# Side-chain replacements in a minibinder against a formyltransferase

A phenylalanine set among lysines on a surface helix was the most distinctive residue of the site examined here. It belonged to phosphoribosylglycinamide formyltransferase 1 from Chloroflexota, the target of an 84-residue minibinder. All structures and binding effects were predicted by computation, and experiments might show otherwise.

Target sequence: MFLQVMDHILEETNYNKKNKILNIGWLSTGNGTGSLGLLDEGIKLHKKKIVQINYVFSNREYGEKEGSDKYIDLVKKNEIKTINLSSKKFKFDRGLPWKDIRVDYDNKVLSLISKFNVDILVAAGYMLFSPVICDKFRILNLHPALPDGPNGTWKNVIKSLVESKAKTSGVSIHIMTPDLDEGPNISFCKFKIQNNYHQDHTEIEKSEIFSSIREKQIMYERVLLRKTLYKISRGEINIKKDSYVDLTKEVEQSL

Starting binder: MSGESENDRRFREFLASEKIIRATSRRAKNGEPITAEQLEAFFDAVRNVEGESEEDLLDFDDQEDEDLLPYLRELLAEYKARYG

A model of the two together, with the target as the first chain:
Amino acid sequence: MFLQVMDHILEETNYNKKNKILNIGWLSTGNGTGSLGLLDEGIKLHKKKIVQINYVFSNREYGEKEGSDKYIDLVKKNEIKTINLSSKKFKFDRGLPWKDIRVDYDNKVLSLISKFNVDILVAAGYMLFSPVICDKFRILNLHPALPDGPNGTWKNVIKSLVESKAKTSGVSIHIMTPDLDEGPNISFCKFKIQNNYHQDHTEIEKSEIFSSIREKQIMYERVLLRKTLYKISRGEINIKKDSYVDLTKEVEQSL
Amino acid sequence: MSGESENDRRFREFLASEKIIRATSRRAKNGEPITAEQLEAFFDAVRNVEGESEEDLLDFDDQEDEDLLPYLRELLAEYKARYG
Repeated sequence: MFLQVMDHILEETNYNKKNKILNIGWLSTGNGTGSLGLLDEGIKLHKKKIVQINYVFSNREYGEKEGSDKYIDLVKKNEIKTINLSSKKFKFDRGLPWKDIRVDYDNKVLSLISKFNVDILVAAGYMLFSPVICDKFRILNLHPALPDGPNGTWKNVIKSLVESKAKTSGVSIHIMTPDLDEGPNISFCKFKIQNNYHQDHTEIEKSEIFSSIREKQIMYERVLLRKTLYKISRGEINIKKDSYVDLTKEVEQSL
Repeated sequence: MSGESENDRRFREFLASEKIIRATSRRAKNGEPITAEQLEAFFDAVRNVEGESEEDLLDFDDQEDEDLLPYLRELLAEYKARYG
């Protein structure tokens, strides 16, 4: 039954793709420059009417943290609907470990966002593990590594790359599944790590190699997301299958 | 501030305590000196959030802070040694 509904939607989309805009629900914690940069790319496409961002959901509320406050301000400045449910407040009010209430939180998020008709969700700097939401929506997730690269946060990825003395890394976009950082790969781009590993830093986060990789992650992820969403909106990338599209050259030409 | 619930006030105080705990843990991570005043503020913040797990005292929904946990644990061990 659910697949029949999805098939009907996709048939209508294919029939009308020249005249139909891609409707997006946007998910982000919004706590850093990476998240803000990704939102800015989404907003550019929104203003050009290449996509329609029907809402931005954040698990932060205004007043909780400077970074997410800036994020919320940018959403409101561009007259996009914000939906907020503080995960910290949700946990605080219940007085239980996060692992015991995560499903309840996700169900509440689901009830808030299910009012909107969207074609896909985009998770761009959304830091919560949300298998409940994955079951109801097709979600694009940006991961600041190659498809076969390290899992985890952007910091964990860099630590792994430095430890392995990797010469190449990248950014990828995949369909989110209950298995963290795994799922059908949609697109990716590569970049070179052009640094020697002579410096032995006990504090790897202060090293020049760490910041150099982070700068490339941020720069490449913005363009990859923009190019990928554009191609999805035009039907050039099909999100129902493992497209595995290498966009390295297109990303580099737009840096 | 008229109309603020007691729960809203307690939440703001909780957030303020978490901020102190994170800032002190970050100083420890960075090898920066922690003054006696800062350490006492840390201990006061720990008492204010008594009952929270170590992992939950850091931003459980912001993994940029997850590498602070070892340093938080060292500071908590000092707290327990002094007041336990």

In the starting model, the binder's first helix laid Arg10, Phe11 and Phe14 against that phenylalanine, target Phe92. An acidic binder loop faced target Arg60, Lys65, Lys88 and Lys91, while the third helix began beside target Met127, Thr153 and Lys155. Each mutant was made from and compared with the best design so far, called the parent sequence.

## 1. Binder positions 7 and 52

Changing Asn7 to Thr and Glu52 to Gln left computed binding about the same. Asn7, in the first helix, had hydrogen-bonded to target Asp93, which threonine only grazed. In the loop, neutral glutamine gave up a salt bridge to target Lys91. Both contacts seemed dispensable, although a new bridge from binder Asp67 to target Lys155 may have compensated. Neither replacement was kept.

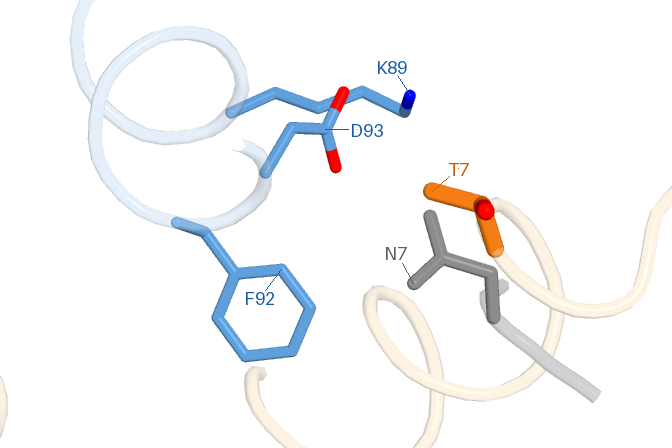
Asn7 to Thr beside target Lys89, Phe92 and Asp93, with the old side chain gray, the new one orange and target residues blue. Throughout, dashed lines are the polar contacts of just the one model drawn; the description keeps to bonds found in a majority of the models.

## 2. Binder positions 29 and 61

The mutant carrying Lys29 to His and Asp61 to Tyr was predicted to bind much like the parent sequence, which stayed in place. Histidine lost a salt bridge to target Glu205 but relieved a like-charge approach to target Lys155. In the loop, tyrosine gave up the aspartate's bridge to target Arg60 and hydrogen bonds to target Asn59 and Ser87. New contacts from binder Phe14 and Asp67 possibly offset these losses.

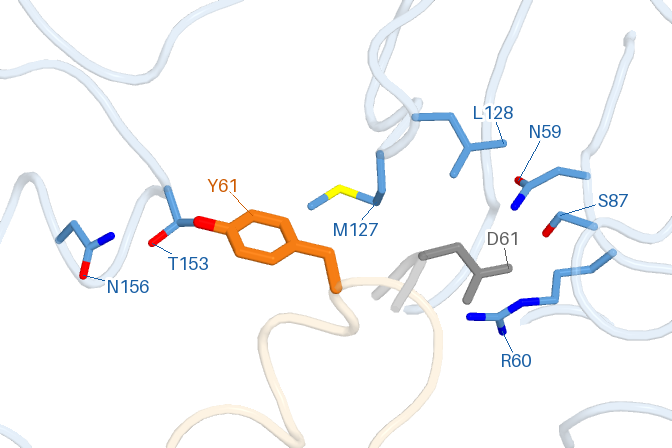
Asp61 to Tyr, with target Asn59, Arg60, Ser87, Met127 and Leu128.

## 3. Binder positions 60 and 61

Two loop replacements, Phe60 to Leu and Asp61 to Ser, made little difference to computed binding and were dropped. Phe60 had rested against target Ser87, Lys91 and Trp98, whereas leucine found no lasting partner. Serine exchanged the aspartate's polar network for a hydrogen bond to target Asn31 and contact with target Met127. The binder also shifted, bringing its Gln63 onto target Trp154, so a different fit may have absorbed the losses.

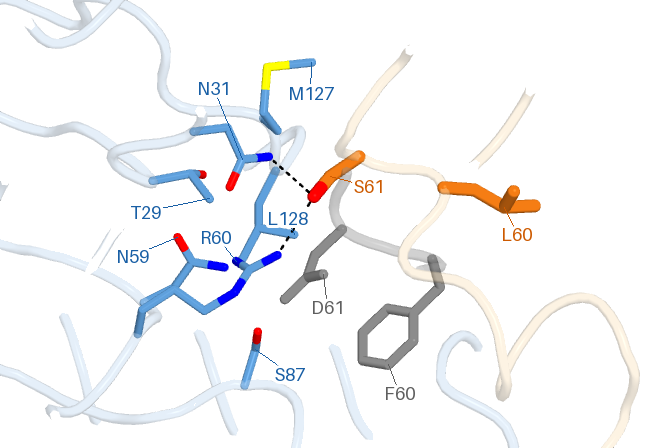
Asp61 to Ser and Phe60 to Leu near target Asn31, Arg60, Ser87 and Met127.

## 4. Binder positions 11 and 63

With Phe11 to Tyr and Gln63 to Pro, computed binding went up, and this mutant became the parent sequence. Tyrosine preserved the ring's packing against target Lys88, Lys89 and Phe92, and added hydrogen bonds to target Glu64 and the Lys89 backbone. Proline retained contact with target Met127 and Thr153 and may have stiffened the start of the third helix, a location that often suits it. Either replacement could have supplied the gain.

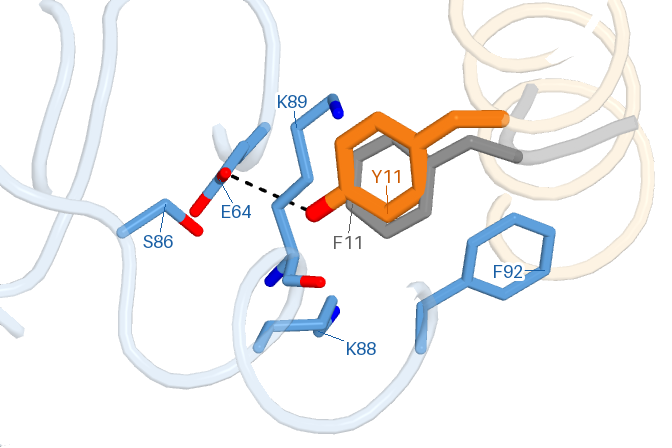
Phe11 to Tyr among target Glu64, Lys88, Lys89 and Phe92.

## 5. Binder positions 11 and 62

Replacements of Tyr11 to Glu and Asp62 to Glu sent computed binding sharply down and were rejected. No reliable bound arrangement emerged, so the new contacts were unknown. Glutamate lacked the ring that had lain on target Phe92, and its charge might have repelled target Glu64. Lengthening loop residue Asp62, which had bridged to target Lys65, looked milder but was not tested alone.

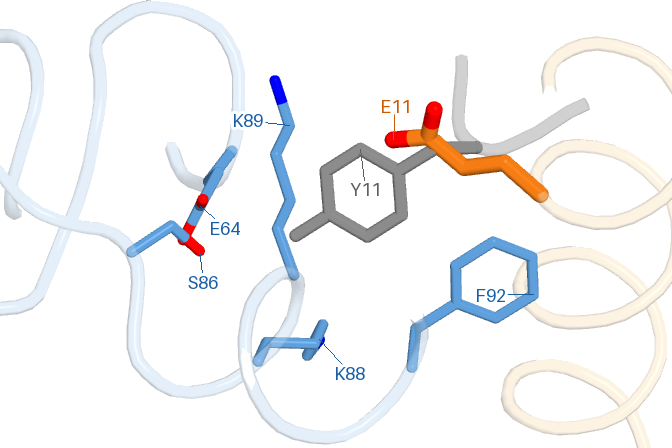
Tyr11 to Glu, with target Glu64, Lys88, Lys89 and Phe92.

## 6. Binder positions 10 and 15

A mutant combining Arg10 to Met and Leu15 to Lys, both in the first helix, was predicted to bind far more weakly and was discarded. Arg10 had leaned on target Phe92, and Leu15 on target Glu64. Lysine might have paired with that glutamate, but the binder could no longer be placed with confidence. Disturbed packing along this helix face was a plausible cause.

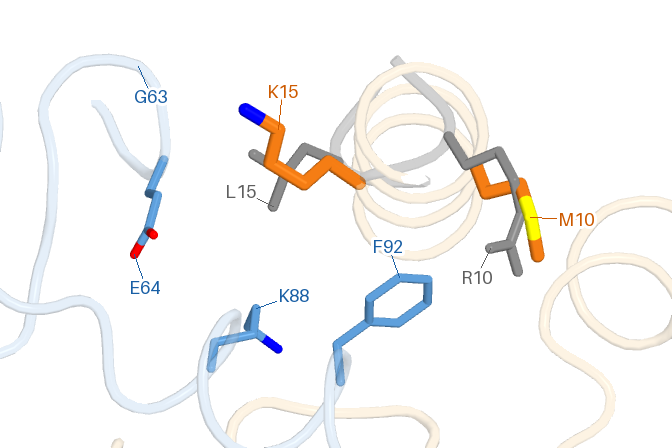
Leu15 to Lys and Arg10 to Met, with target Glu64, Lys88 and Phe92.

## 7. Binder positions 18 and 63

After Glu18 to Phe and Pro63 to Gln, computed binding went down, and the parent sequence was retained. Phenylalanine in the first helix lay against target Lys88 but could not reproduce glutamate's salt bridge to it. The restored glutamine touched target Met127 without the proline's contact to target Thr153. Loss of either the polar pairing or proline's rigidity could have been responsible.

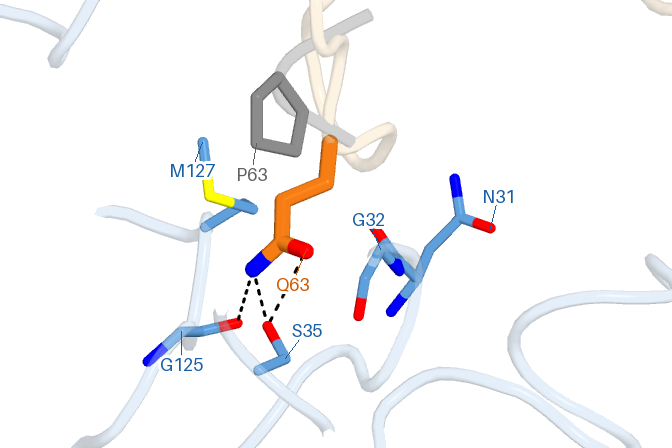
Pro63 to Gln near target Asn31, Gly125 and Met127, with the old binder laid onto the new pose.

## 8. Binder positions 10 and 56

Arg10 to Gln, together with Asp56 to Trp, gave a mutant predicted to bind more weakly, which was set aside. Glutamine only brushed target Phe92, where the longer arginine had packed. In the loop, tryptophan forfeited a salt bridge to target Lys91 and scarcely reached target Phe92 and Gly95. Its bulk apparently bought little, and binder Phe60 also lost its contact with target Lys91.

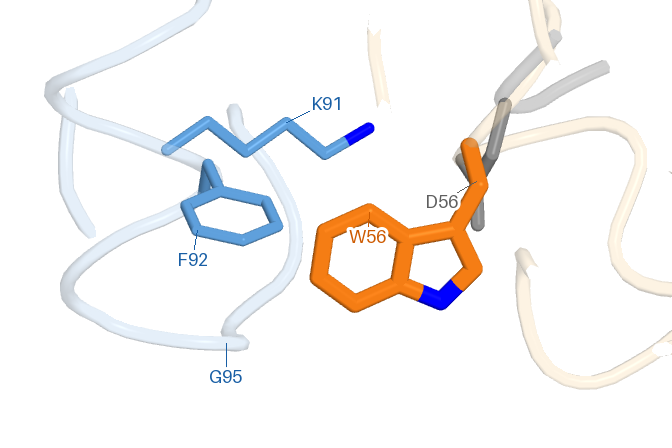
Asp56 to Trp beside target Lys91, Phe92 and Gly95.

## 9. Binder positions 11 and 67

When Tyr11 to Glu was paired with Asp67 to Glu, computed binding went down steeply, and neither was kept. The modelled complex was too uncertain to interpret. Asp67, in the third helix, had bridged to target Lys155 and Lys159, and its replacement conserved that charge. Two severe losses now shared Glu11, pointing to it as the likelier cause without isolating it.

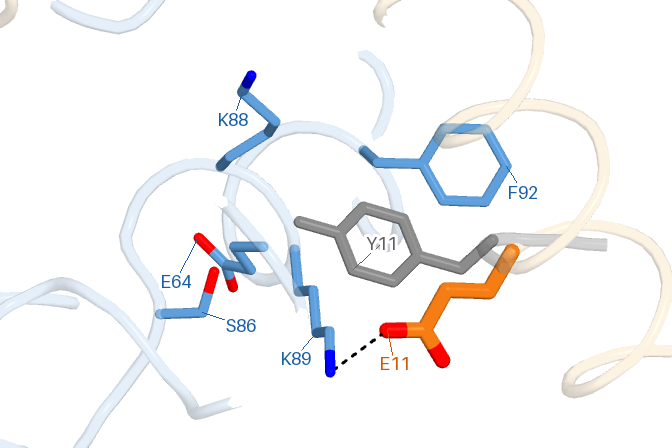
Tyr11 to Glu alongside target Glu64, Ser86, Lys88, Lys89 and Phe92.

## 10. Binder positions 18 and 71

The mutant with Glu18 to Gln and Tyr71 to His was predicted to bind more tightly, and both replacements were carried forward. Glutamine met target Lys88 through a hydrogen bond instead of a salt bridge, suggesting that a neutral polar partner sufficed. In the third helix, Tyr71 had skimmed target Glu203, while histidine made no persistent contact. Binder Asp67 also lost its bridge to target Lys159, so the contacts did not explain the gain.

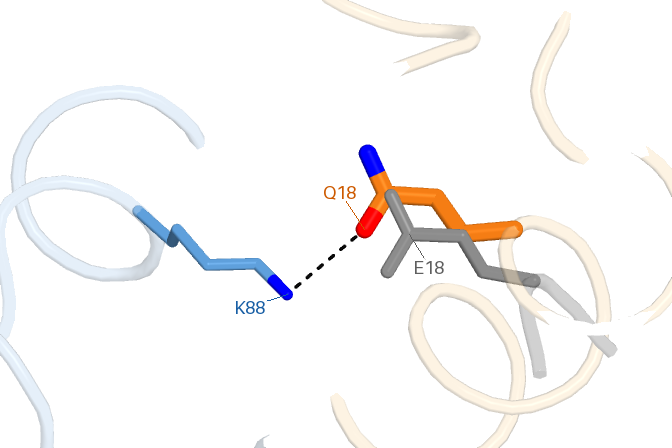
Glu18 to Gln beside target Lys88.

## 11. Binder positions 36 and 69

Following Ala36 to Arg and Leu69 to Arg, computed binding went up, and both entered the parent sequence. These positions, in the second and third helices, had no stable contact with the target before or after. The arginines might have stabilized the acidic binder's own fold, but the interface offered no direct explanation.

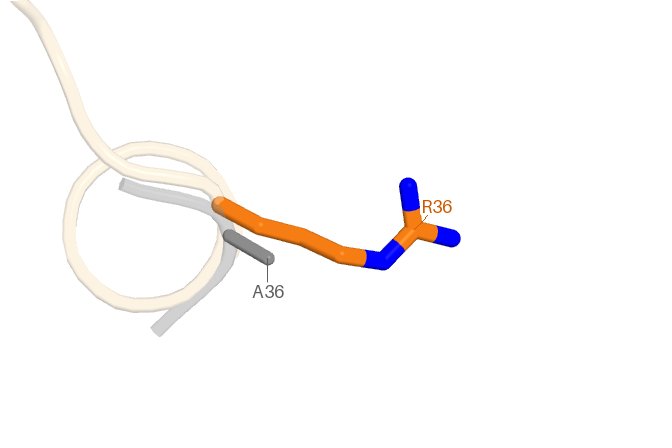
Ala36 to Arg, with no target residue near enough to draw.

## 12. Binder positions 11 and 18

With Tyr11 to Trp and Gln18 to Tyr, the binder was predicted to bind more weakly, and the pair was dropped. Tryptophan covered the same target residues but lost both hydrogen bonds, to target Glu64 and the Lys89 backbone. Tyr18 lay along target Lys88 and hydrogen-bonded to target Lys65 instead. Although binder Phe14 and Lys19 gained contacts, larger rings seemed a poor exchange for the original polar geometry.

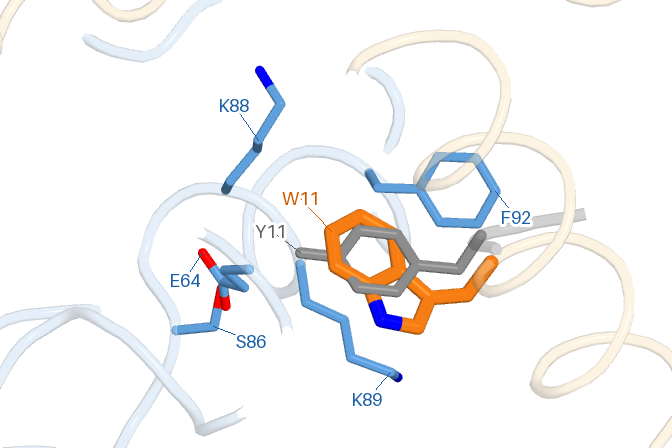
Tyr11 to Trp among target Glu64, Lys88, Lys89 and Phe92.

## 13. Binder positions 2 and 81

Ser2 to Ala and Ala81 to Arg left computed binding essentially unchanged and were not adopted. Both lay near the chain ends and engaged the target in neither form, consistent with the result. Adding an arginine away from the interface was apparently no general route to improvement.

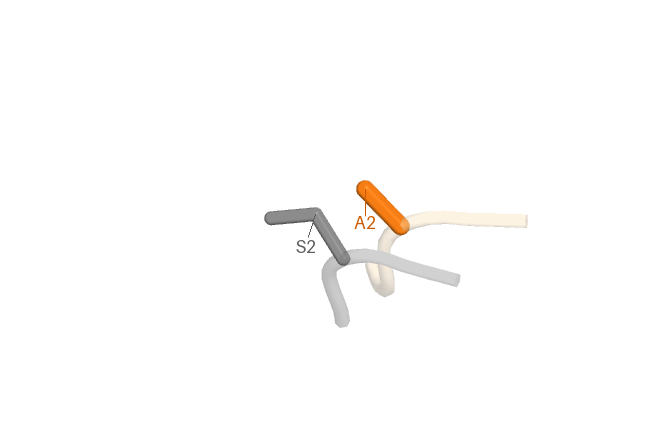
Ser2 to Ala, with no target residue within drawing range.

## 14. Binder positions 50 and 55

The loop mutant bearing Glu50 to Gly and Glu55 to Asp was predicted to bind about as tightly as the parent sequence, which was retained. Position 50 had no regular target partner. Glu55 had packed against target Lys91, formed a salt bridge with it and hydrogen-bonded to the backbone of target Trp98. The shorter aspartate hardly reached that lysine, suggesting that these contacts were expendable here.

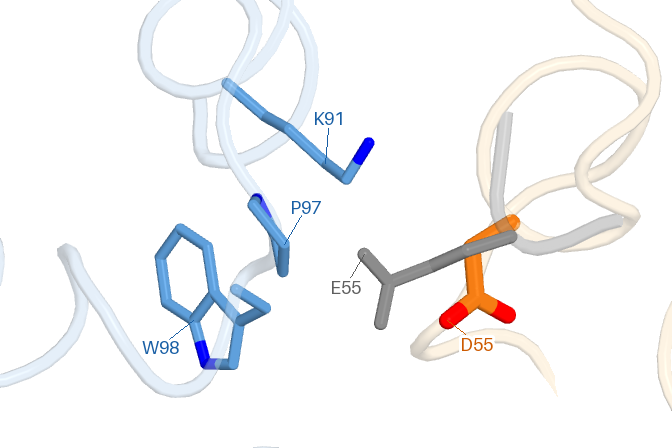
Glu55 to Asp near target Lys91, Pro97 and Trp98.

## 15. Binder positions 55 and 60

Combining Glu55 to Phe with Phe60 to Leu drove computed binding far down, and the mutant was rejected. Neither new side chain held the target, whereas both predecessors had engaged target Lys91 and Trp98. Each position had lost its contacts harmlessly in an earlier mutant, so losing both sets together may have been the problem. Alternatively, phenylalanine may have been unsuitable at the formerly acidic position 55.

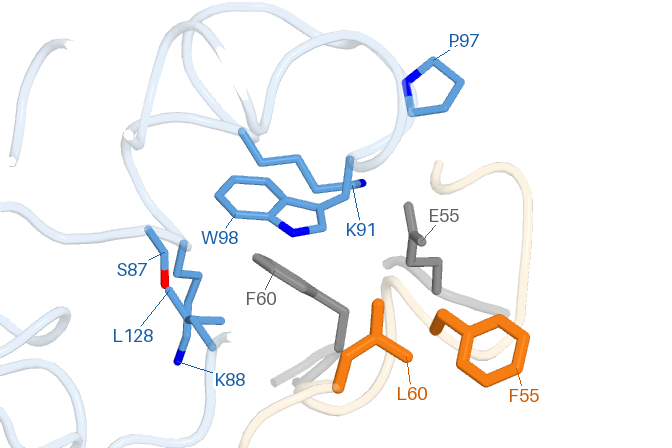
Phe60 to Leu and Glu55 to Phe, with target Ser87, Lys91 and Trp98.

## 16. Binder positions 14 and 59

On changing Phe14 to Tyr and Asp59 to Asn, computed binding went down, so the parent sequence stood. Tyr14 stayed against target Phe92 and also reached target Lys88. In the loop, Asp59 had bridged to both target Lys65 and Lys88, but the similarly sized asparagine managed only packing and a hydrogen bond with Lys88. The missing charge was the more plausible cause, though the added hydroxyl could not be excluded.

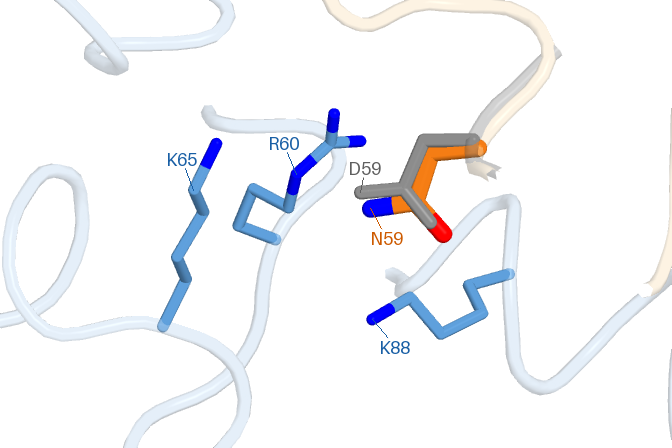
Asp59 to Asn beside target Arg60, Lys65 and Lys88.

## 17. Binder positions 15 and 59

Leu15 to Asp and Asp59 to Leu produced a mutant predicted to bind much more weakly, which was not kept. Asp15 traded packing on target Glu64 for a salt bridge to target Lys88. Leu59 abandoned both lysine bridges and settled against target Lys91 and Trp98. Binder Tyr11 also lost its packing on target Glu64 and its bond to the target Lys89 backbone. The location of a negative charge thus seemed to matter even when net charge was conserved.

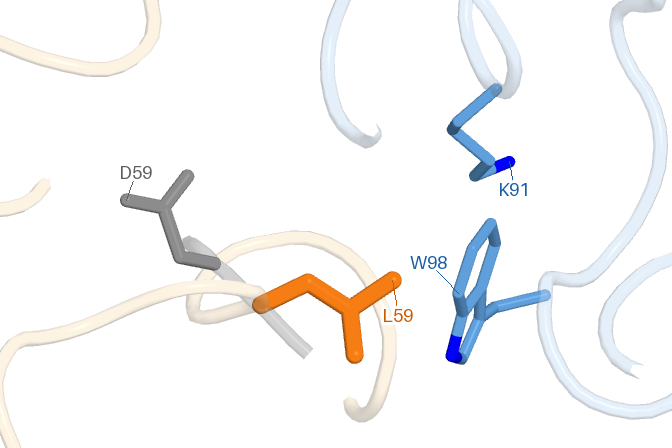
Asp59 to Leu near target Lys91 and Trp98, with the old binder superimposed on the new pose.

## The resulting design and the preferences of the site

The best design was mutant 11, which carried Phe11 to Tyr, Glu18 to Gln, Ala36 to Arg, Gln63 to Pro, Leu69 to Arg and Tyr71 to His. It was predicted to bind far more tightly than the starting binder, with a confidently modelled interface.

Final binder: MSGESENDRRYREFLASQKIIRATSRRAKNGEPITREQLEAFFDAVRNVEGESEEDLLDFDDPEDEDLRPHLRELLAEYKARYG

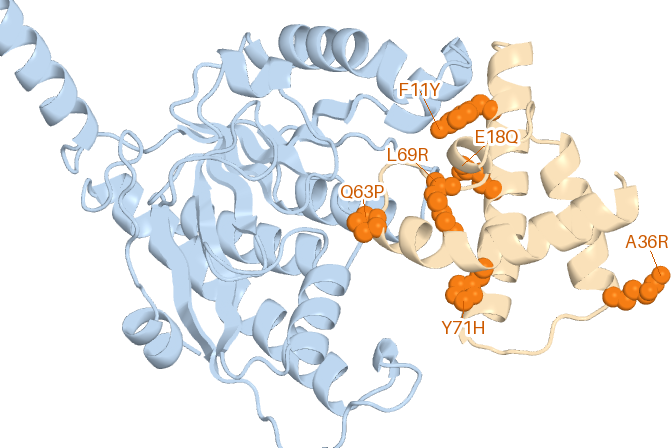
The final complex, with the target pale blue, the binder pale orange and side chains differing from the start as orange spheres.

Because replacements came in pairs, preferences at single positions remained inferences. On the binder's first helix, the predictions favored Tyr11, whose ring lay on target Phe92 and neighboring lysines while it formed two hydrogen bonds. Around it they favored a long Arg10, a nonpolar Leu15 and a polar Gln18, with Phe14 also covering target Phe92. In the loop, they favored an acidic Asp59 between target Lys65 and Lys88, with Glu55, Asp56 and Phe60 gathered around target Lys91. Binder Pro63 suited the start of the third helix, while positions 7, 52 and 61 tolerated change.

The predictions argued against glutamate or tryptophan at binder position 11, a charge at 15, aromatic rings at 18 or 56, a neutral residue at 59, and removing the contacts of 55 and 60 together. Overall, they favored a closely fitted aromatic helix face beside an acidic loop, with its carboxylates placed to meet particular target lysines.